An antibody Fv against a Paracoccaceae fibronectin-binding protein

The target was a fibronectin-binding protein from Paracoccaceae, possibly a single domain of it. Its site consisted mostly of strands, with aromatic residues such as Tyr35, Tyr44 and Tyr68, along with loops bearing Asp40, Asn65 and Trp83. All structures and binding effects described here were computed, and none was measured.

Target sequence: MDKFRRGMLVALAALPLVQGAQAQGVGLSGAYVAYGLNPDGSAYQGDVTIIHAGQSVAMTWRIGNDTYRGEGTLEGRVLSVNWGDGQPVIYVVMPNGALHGTWADGTALEKLVPD

Starting Fv: VH: QVQLVQSGAEVKKPGSSVKVSCKASGGTISNHLIGWVRQAPGQGLEWVGSVFAFFDVINYARKFQGRVTITADKSSNIAYMELTSLRFEDTAVYYCARLVLVPPLASAEQRKGLKEVWGQGTTVTVSS VL: QSALTQPPSASGSPGQSVTISCTGTYNDIGGGETVSWYQQHAGKVPKLMIFENSNRPSGVPDRFSGSKSGNTASLTVSGLQAEDEADYYCSSRDSTSGAYVFGGGTKLTVL

Folding the sequences together gives this model.
Amino acid sequence: MDKFRRGMLVALAALPLVQGAQAQGVGLSGAYVAYGLNPDGSAYQGDVTIIHAGQSVAMTWRIGNDTYRGEGTLEGRVLSVNWGDGQPVIYVVMPNGALHGTWADGTALEKLVPD
Amino acid sequence: QVQLVQSGAEVKKPGSSVKVSCKASGGTISNHLIGWVRQAPGQGLEWVGSVFAFFDVINYARKFQGRVTITADKSSNIAYMELTSLRFEDTAVYYCARLVLVPPLASAEQRKGLKEVWGQGTTVTVSS
Amino acid sequence: QSALTQPPSASGSPGQSVTISCTGTYNDIGGGETVSWYQQHAGKVPKLMIFENSNRPSGVPDRFSGSKSGNTASLTVSGLQAEDEADYYCSSRDSTSGAYVFGGGTKLTVL
Repeated sequence: MDKFRRGMLVALAALPLVQGAQAQGVGLSGAYVAYGLNPDGSAYQGDVTIIHAGQSVAMTWRIGNDTYRGEGTLEGRVLSVNWGDGQPVIYVVMPNGALHGTWADGTALEKLVPD
Repeated sequence: QVQLVQSGAEVKKPGSSVKVSCKASGGTISNHLIGWVRQAPGQGLEWVGSVFAFFDVINYARKFQGRVTITADKSSNIAYMELTSLRFEDTAVYYCARLVLVPPLASAEQRKGLKEVWGQGTTVTVSS
Repeated sequence: QSALTQPPSASGSPGQSVTISCTGTYNDIGGGETVSWYQQHAGKVPKLMIFENSNRPSGVPDRFSGSKSGNTASLTVSGLQAEDEADYYCSSRDSTSGAYVFGGGTKLTVL
């Protein structure tokens, strides 16, 4: 019976669990459009590029004539990115691949929509 | 060019409701902050409220809380403002505006946003 | 009524400078909220002249300038011209409600 259980272990290794391990799922790398609300309630839009390798994420925002860069980690569905402001941007990775986030200690909002 | 075209003038009785429309062309409204402003005859400007439909963020001026509903329809690219329980003092021109985009943490030069766009206004007259 | 206070009128001769004040509280001007200024000619829609305290949209002459100190914002019109005769409104967000407010407005007369 030991070989029978070992065979089932191999079958389990082939299951979508590998894709689900994937908690990072499909991977976050790619181009996104950013839509945001500043702490004062004004709106912004821009472009974002994400490079995702393992648990590490690098982000570049291009908003108006400004470029911002950040680095962070993905833990499960939560992405935390340090961009030099003392407070991170925190996103939840949505099932549809969008990222829903907040910055400025919860007083600002941002959504990233895959291009 | 983005343009906002509002519905036509309305004459209403006290106690009734009015719903003003604001249709965008040459651009979208659901992913922008849309404001509603009124001006009574001979009076100053007054904010009624705002909506950013993409975020489901809506703010009403306290004066109108409970009597106003501001919505946006993504599929038709139309924003609406409905004011209920109309009073004589609600007689005004009602404007919609697509507010300027403001990049975060930009320098003064780089913080120049796109032009703010206003509708032509909708006159609402409340009379018996 | 608005929490933002403006003088009801201001005047100046052509070529002079005029400053219009807008005084609020910590919750709408002093505590980090930003101020916009609007110009309105009689019978016309309002036009944004200043946003983010001091920024000019494209097409606004540089003789219009904005500033903020403490609970008071200021609009300065230098090199005053006849076409500057209009009503001017300050606007900001009230941080306690999240809603925008206007000042009472200032009628600028060019003498």

Binder residues are marked HC for the heavy chain or LC for the light chain, and unmarked residues belong to the target. Numbering runs sequentially along each chain and follows no antibody scheme. The starting Fv served as the first lead.

What HC Leu105Phe produced was weaker predicted binding. The leucine, in CDR-H3, had only grazed target Asp66, Tyr68 and Trp83. A ring might have reached further toward the two aromatics, but the variant had no reliable pose, so contacts could not explain the loss. Leucine was retained.

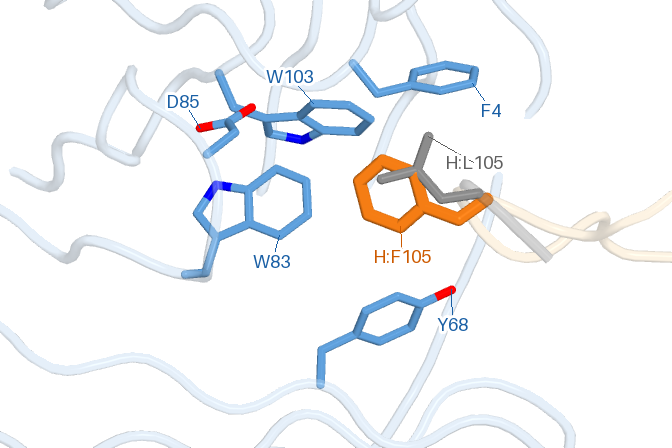
HC Leu105Phe near target Tyr68, Trp83 and Trp103, with the old side chain gray, the new one orange and target residues blue. These views use one predicted model apiece and draw its polar contacts as dashes; the text counts only contacts that most of the models share.

When HC Val100Pro was introduced, predicted binding improved. Both side chains, in CDR-H3, merely brushed target Ala43. Elsewhere, HC Asn31 gained a hydrogen bond to Gln45, while HC Leu101 lost its packing there and LC Thr34 lost a hydrogen bond to Asp40. Proline restricts the backbone and may have helped by setting the loop's shape. This variant became the current lead.

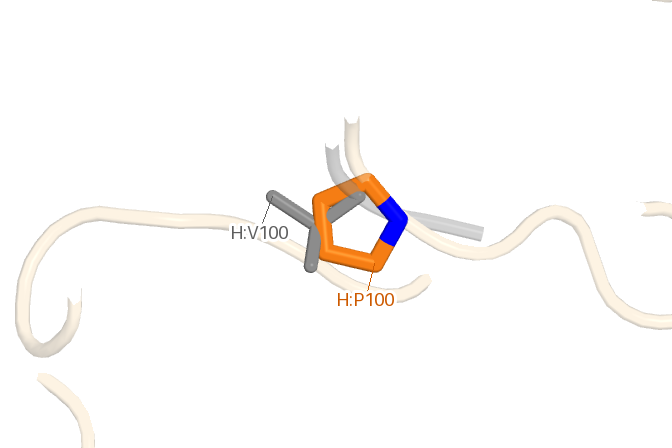
HC Val100Pro, with no target residue close enough to be drawn.

For HC Leu101Ile, the model expected binding to fall sharply. This CDR-H3 leucine had rested against target Ala43 and Tyr44, and its replacement left no dependable pose. Isoleucine is just as large but branches closer to the backbone, which suggested that shape mattered here as well as hydrophobicity. The edit was dropped.

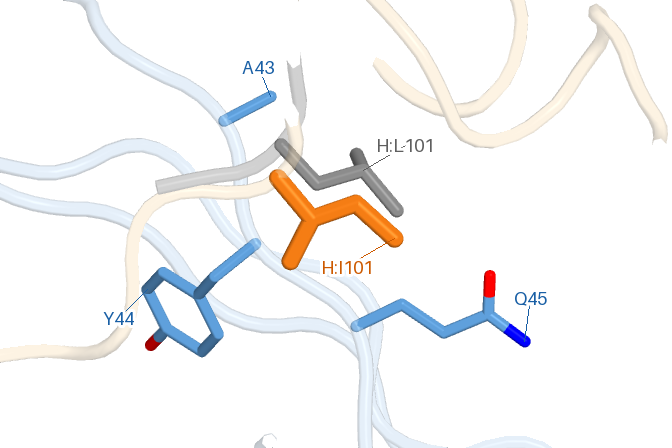
HC Leu101Ile beside target Ala43, Tyr44 and Gln45.

What HC Phe54Gln did was greatly reduce predicted binding. In CDR-H2, the phenylalanine had packed against target Tyr35, Lys111 and Val113, with a backbone hydrogen bond to Lys111. The variant could not be placed with confidence. A polar amide was probably a poor partner for that largely nonpolar patch, and the current lead stood.

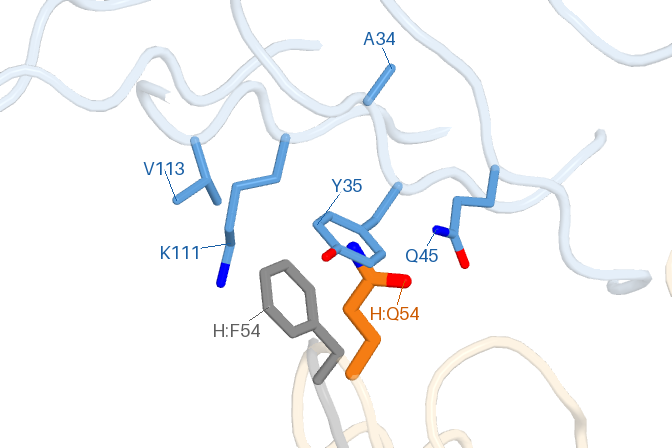
HC Phe54Gln laid onto the earlier design's pose, near target Tyr35, Lys111 and Val113.

HC Phe54Gly/LC Arg93Lys produced much weaker predicted binding, again without a trustworthy pose. Glycine removed the side chain that had lain against target Tyr35. In CDR-L3, the arginine had packed on Asp40 and hydrogen-bonded to its backbone, and lysine kept the charge but offered fewer hydrogen-bond donors. Either edit, or both, could have been responsible, and neither was kept.

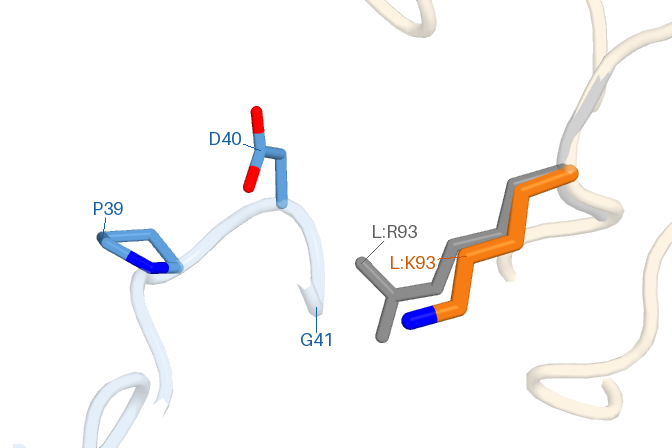
LC Arg93Lys laid onto the earlier design's pose, near target Pro39, Asp40 and Gly41.

With HC Phe54Ile/HC Gln110Glu in the binder, predicted binding improved. The isoleucine preserved the packing on target Tyr35 and the backbone hydrogen bond to Lys111, though it gave up packing on Lys111 and Val113. In CDR-H3, the glutamine had made only glancing contact with Asn65 and Asp66. Glutamate packed on Asn65 and hydrogen-bonded to it, despite the nearby like charge of Asp66.

Meanwhile, the backbone hydrogen bond to Tyr68 passed from HC Pro104 to HC Leu105, which also settled against that ring. Neither edit could be credited alone, but the result showed that HC position 54 did not have to be aromatic. Both entered the current lead.

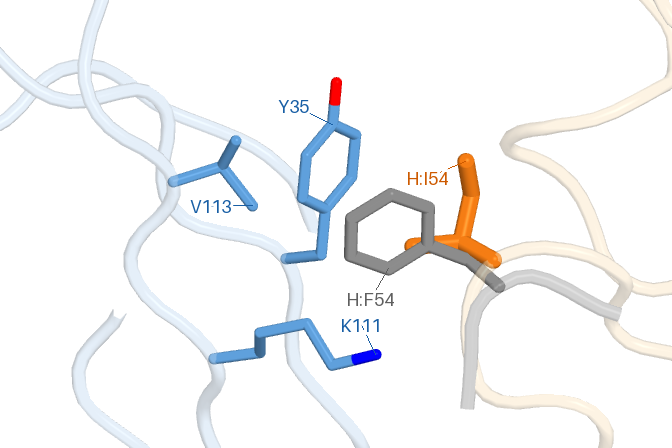
HC Phe54Ile near target Tyr35, Lys111 and Val113.

For HC Leu101Ser/HC Glu110Tyr, binding was expected to fall steeply. Serine withdrew most of the nonpolar surface that had met target Ala43 and Tyr44, while tyrosine put a bulky ring in place of the carboxylate bonded to Asn65. No convincing pose emerged, and the two effects could not be separated. The pair was discarded.

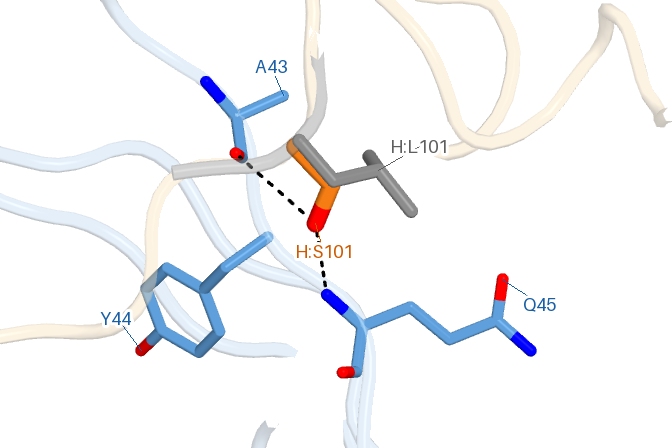
HC Leu101Ser beside target Ala43, Tyr44 and Gln45.

What HC Val102Trp did was cut predicted binding severely. The valine held CDR-H3 close to a target strand, packing on Ser42 and using its backbone to hydrogen-bond with Asn38 and with the backbone of Ala43. Such pairing demands a close approach, which a large indole plausibly obstructed, although the variant's pose was too uncertain to confirm this. Valine stayed.

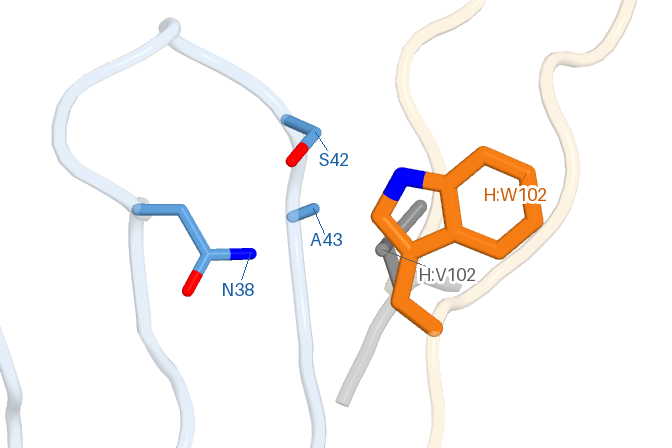
HC Val102Trp laid onto the earlier design's pose, near target Asn38, Ser42 and Ala43.

HC Leu105Phe, now made in the current lead, produced tighter predicted binding. The leucine had packed on target Tyr68 and formed a backbone hydrogen bond to it. Phenylalanine gave up that bond but packed on both Tyr68 and Trp83, as a broad ring can among other aromatics. The same edit had weakened predicted binding in the starting Fv, so the intervening edits at HC positions 54, 100 and 110 may have positioned the loop to accept it. This time it was carried forward.

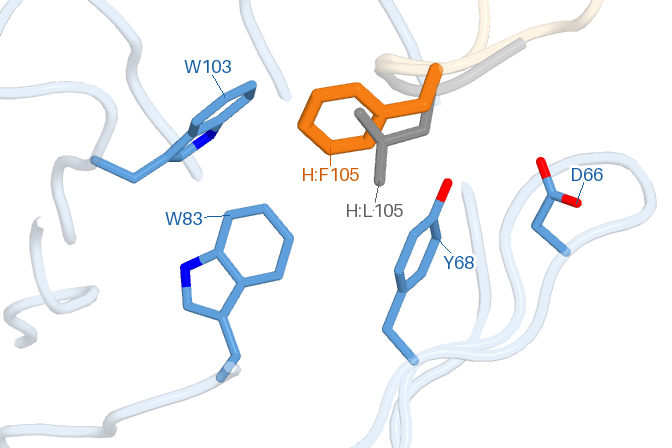
HC Leu105Phe near target Asp66, Tyr68, Trp83 and Trp103.

Once HC Arg111Lys was introduced, predicted binding improved further. Neither side chain at this CDR-H3 position held a steady contact with the target, and neighbouring HC Glu110 lost its hydrogen bond to Asn65. The contacts did not account for the gain. The lysine joined the current lead.

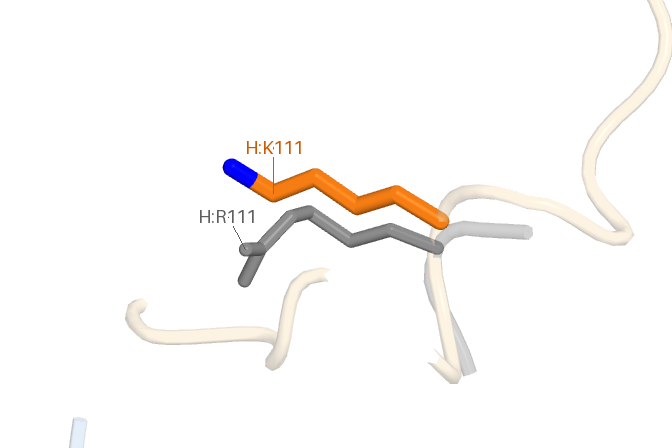
HC Arg111Lys, with no target residue close enough to be drawn.

For LC Ser97Thr, the model expected binding to hold roughly level. Neither small hydroxyl side chain in CDR-L3 engaged the target consistently, so an extra methyl group presumably had little to act on. HC Phe55 picked up packing on Leu37 without an evident benefit, and serine was retained.

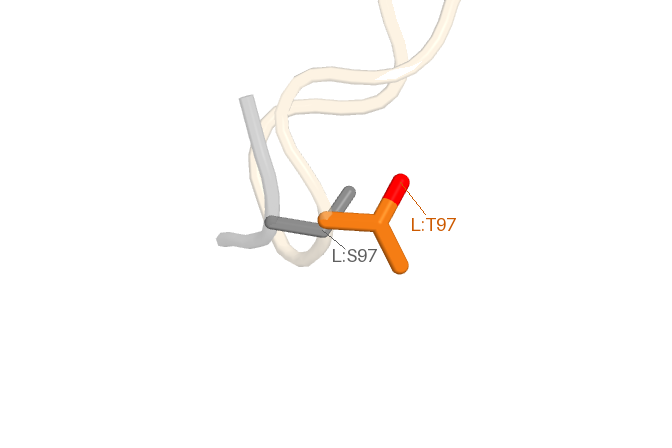
LC Ser97Thr, with no target residue close enough to be drawn.

What the reversion HC Phe105Leu did was reduce predicted binding. The phenylalanine had by then been lying against target Tyr68, Trp83 and Trp103. Leucine recovered the backbone hydrogen bond to Tyr68 and still packed on Tyr68 and Trp83, but lost Trp103. In this setting, fuller contact with the aromatic cluster seemed to be worth more than that bond, and phenylalanine remained.

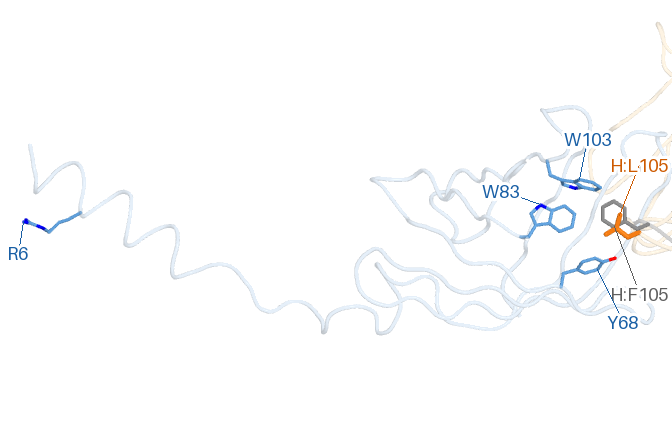
HC Phe105Leu near target Tyr68, Trp83 and Trp103.

HC Phe52Trp produced weaker predicted binding. The CDR-H2 phenylalanine had packed on target Leu37 and Ala43, and tryptophan added Tyr35 and Gly36. However, HC Phe55 lost its packing on Gly36 and Glu110. The larger ring appeared to gain its contacts at a neighbour's expense, and it was not adopted.

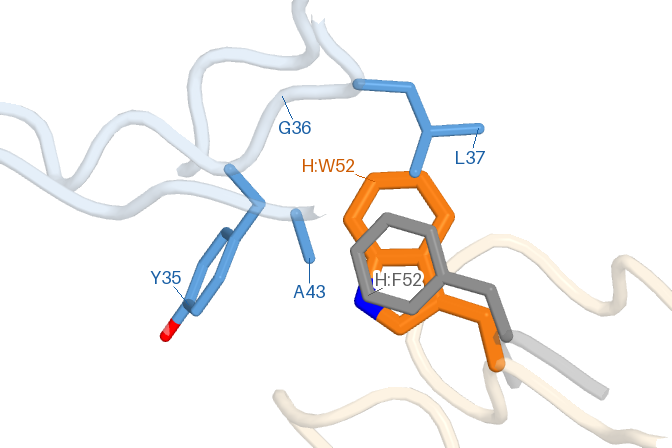
HC Phe52Trp near target Tyr35, Gly36, Leu37 and Ala43.

With HC Phe55Met introduced, predicted binding improved. The methionine, in CDR-H2, packed on the same target residues as the ring had: Tyr35, Gly36, Leu109, Glu110 and Lys111. The gains came nearby, where HC Leu33 met Leu37 and Ala43 and HC Val57 met Leu37. A slimmer, flexible side chain may have let these neighbours settle closer to the strands. The edit was kept.

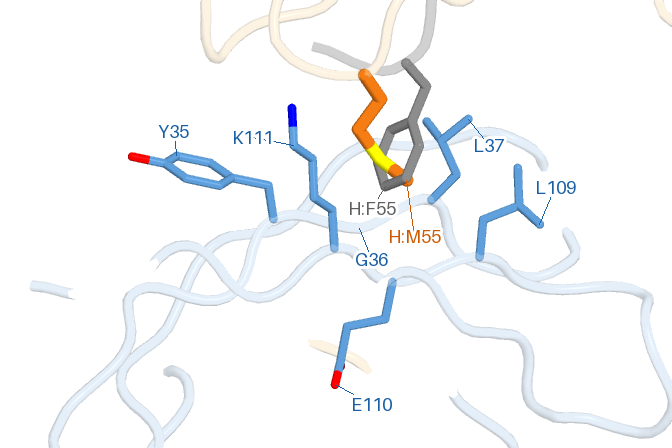
HC Phe55Met near target Tyr35, Gly36, Leu37, Leu109, Glu110 and Lys111.

The best design overall therefore carried HC Phe54Ile/Phe55Met/Val100Pro/Leu105Phe/Gln110Glu/Arg111Lys, with the light chain unchanged. It was predicted to bind far better than the starting Fv, through a confidently modelled interface in which HC Glu110 again hydrogen-bonded to target Asn65.

Final Fv: VH: QVQLVQSGAEVKKPGSSVKVSCKASGGTISNHLIGWVRQAPGQGLEWVGSVFAIMDVINYARKFQGRVTITADKSSNIAYMELTSLRFEDTAVYYCARLPLVPPFASAEEKKGLKEVWGQGTTVTVSS VL: QSALTQPPSASGSPGQSVTISCTGTYNDIGGGETVSWYQQHAGKVPKLMIFENSNRPSGVPDRFSGSKSGNTASLTVSGLQAEDEADYYCSSRDSTSGAYVFGGGTKLTVL

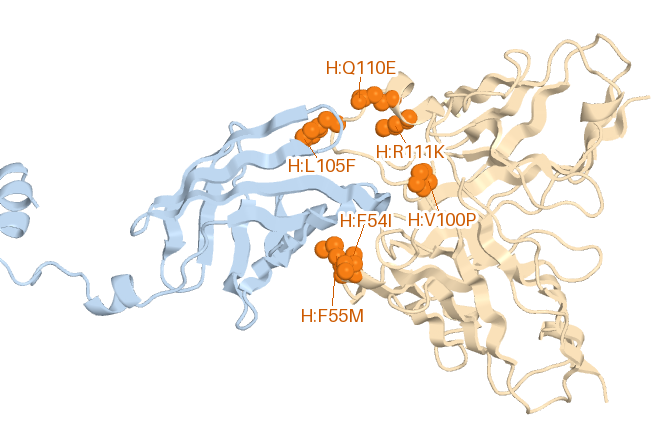
The whole final complex, with the target pale blue, the binder pale orange and side chains that differ from the start as orange spheres.

Across the target strands from Tyr35 to Ala43 and from Leu109 to Lys111, the predictions favored well-fitted hydrophobic side chains: phenylalanine at HC 52, a nonpolar residue such as isoleucine at HC 54 and methionine at HC 55, supported by HC Leu33 and HC Val57. In CDR-H3, they favored proline at HC 100, leucine at HC 101 against Ala43 and Tyr44, and a compact valine at HC 102 with its backbone paired to the target. HC Pro104 and HC Phe105 covered the aromatic cluster around Tyr68 and Trp103, though phenylalanine helped only after other edits were in place. Lysine was preferred at HC 111 for reasons that stayed unclear.

The polar contacts of HC Asn31 with Gln45, HC Glu110 with Asn65 and LC Arg93 with the Pro39–Asp40 backbone completed the interface, but their separate worth was not established. The predictions argued against tryptophan at HC 52 or 102, glutamine at HC 54 and isoleucine at HC 101, and gave no support to shrinking HC 54 to glycine or HC 101 to serine.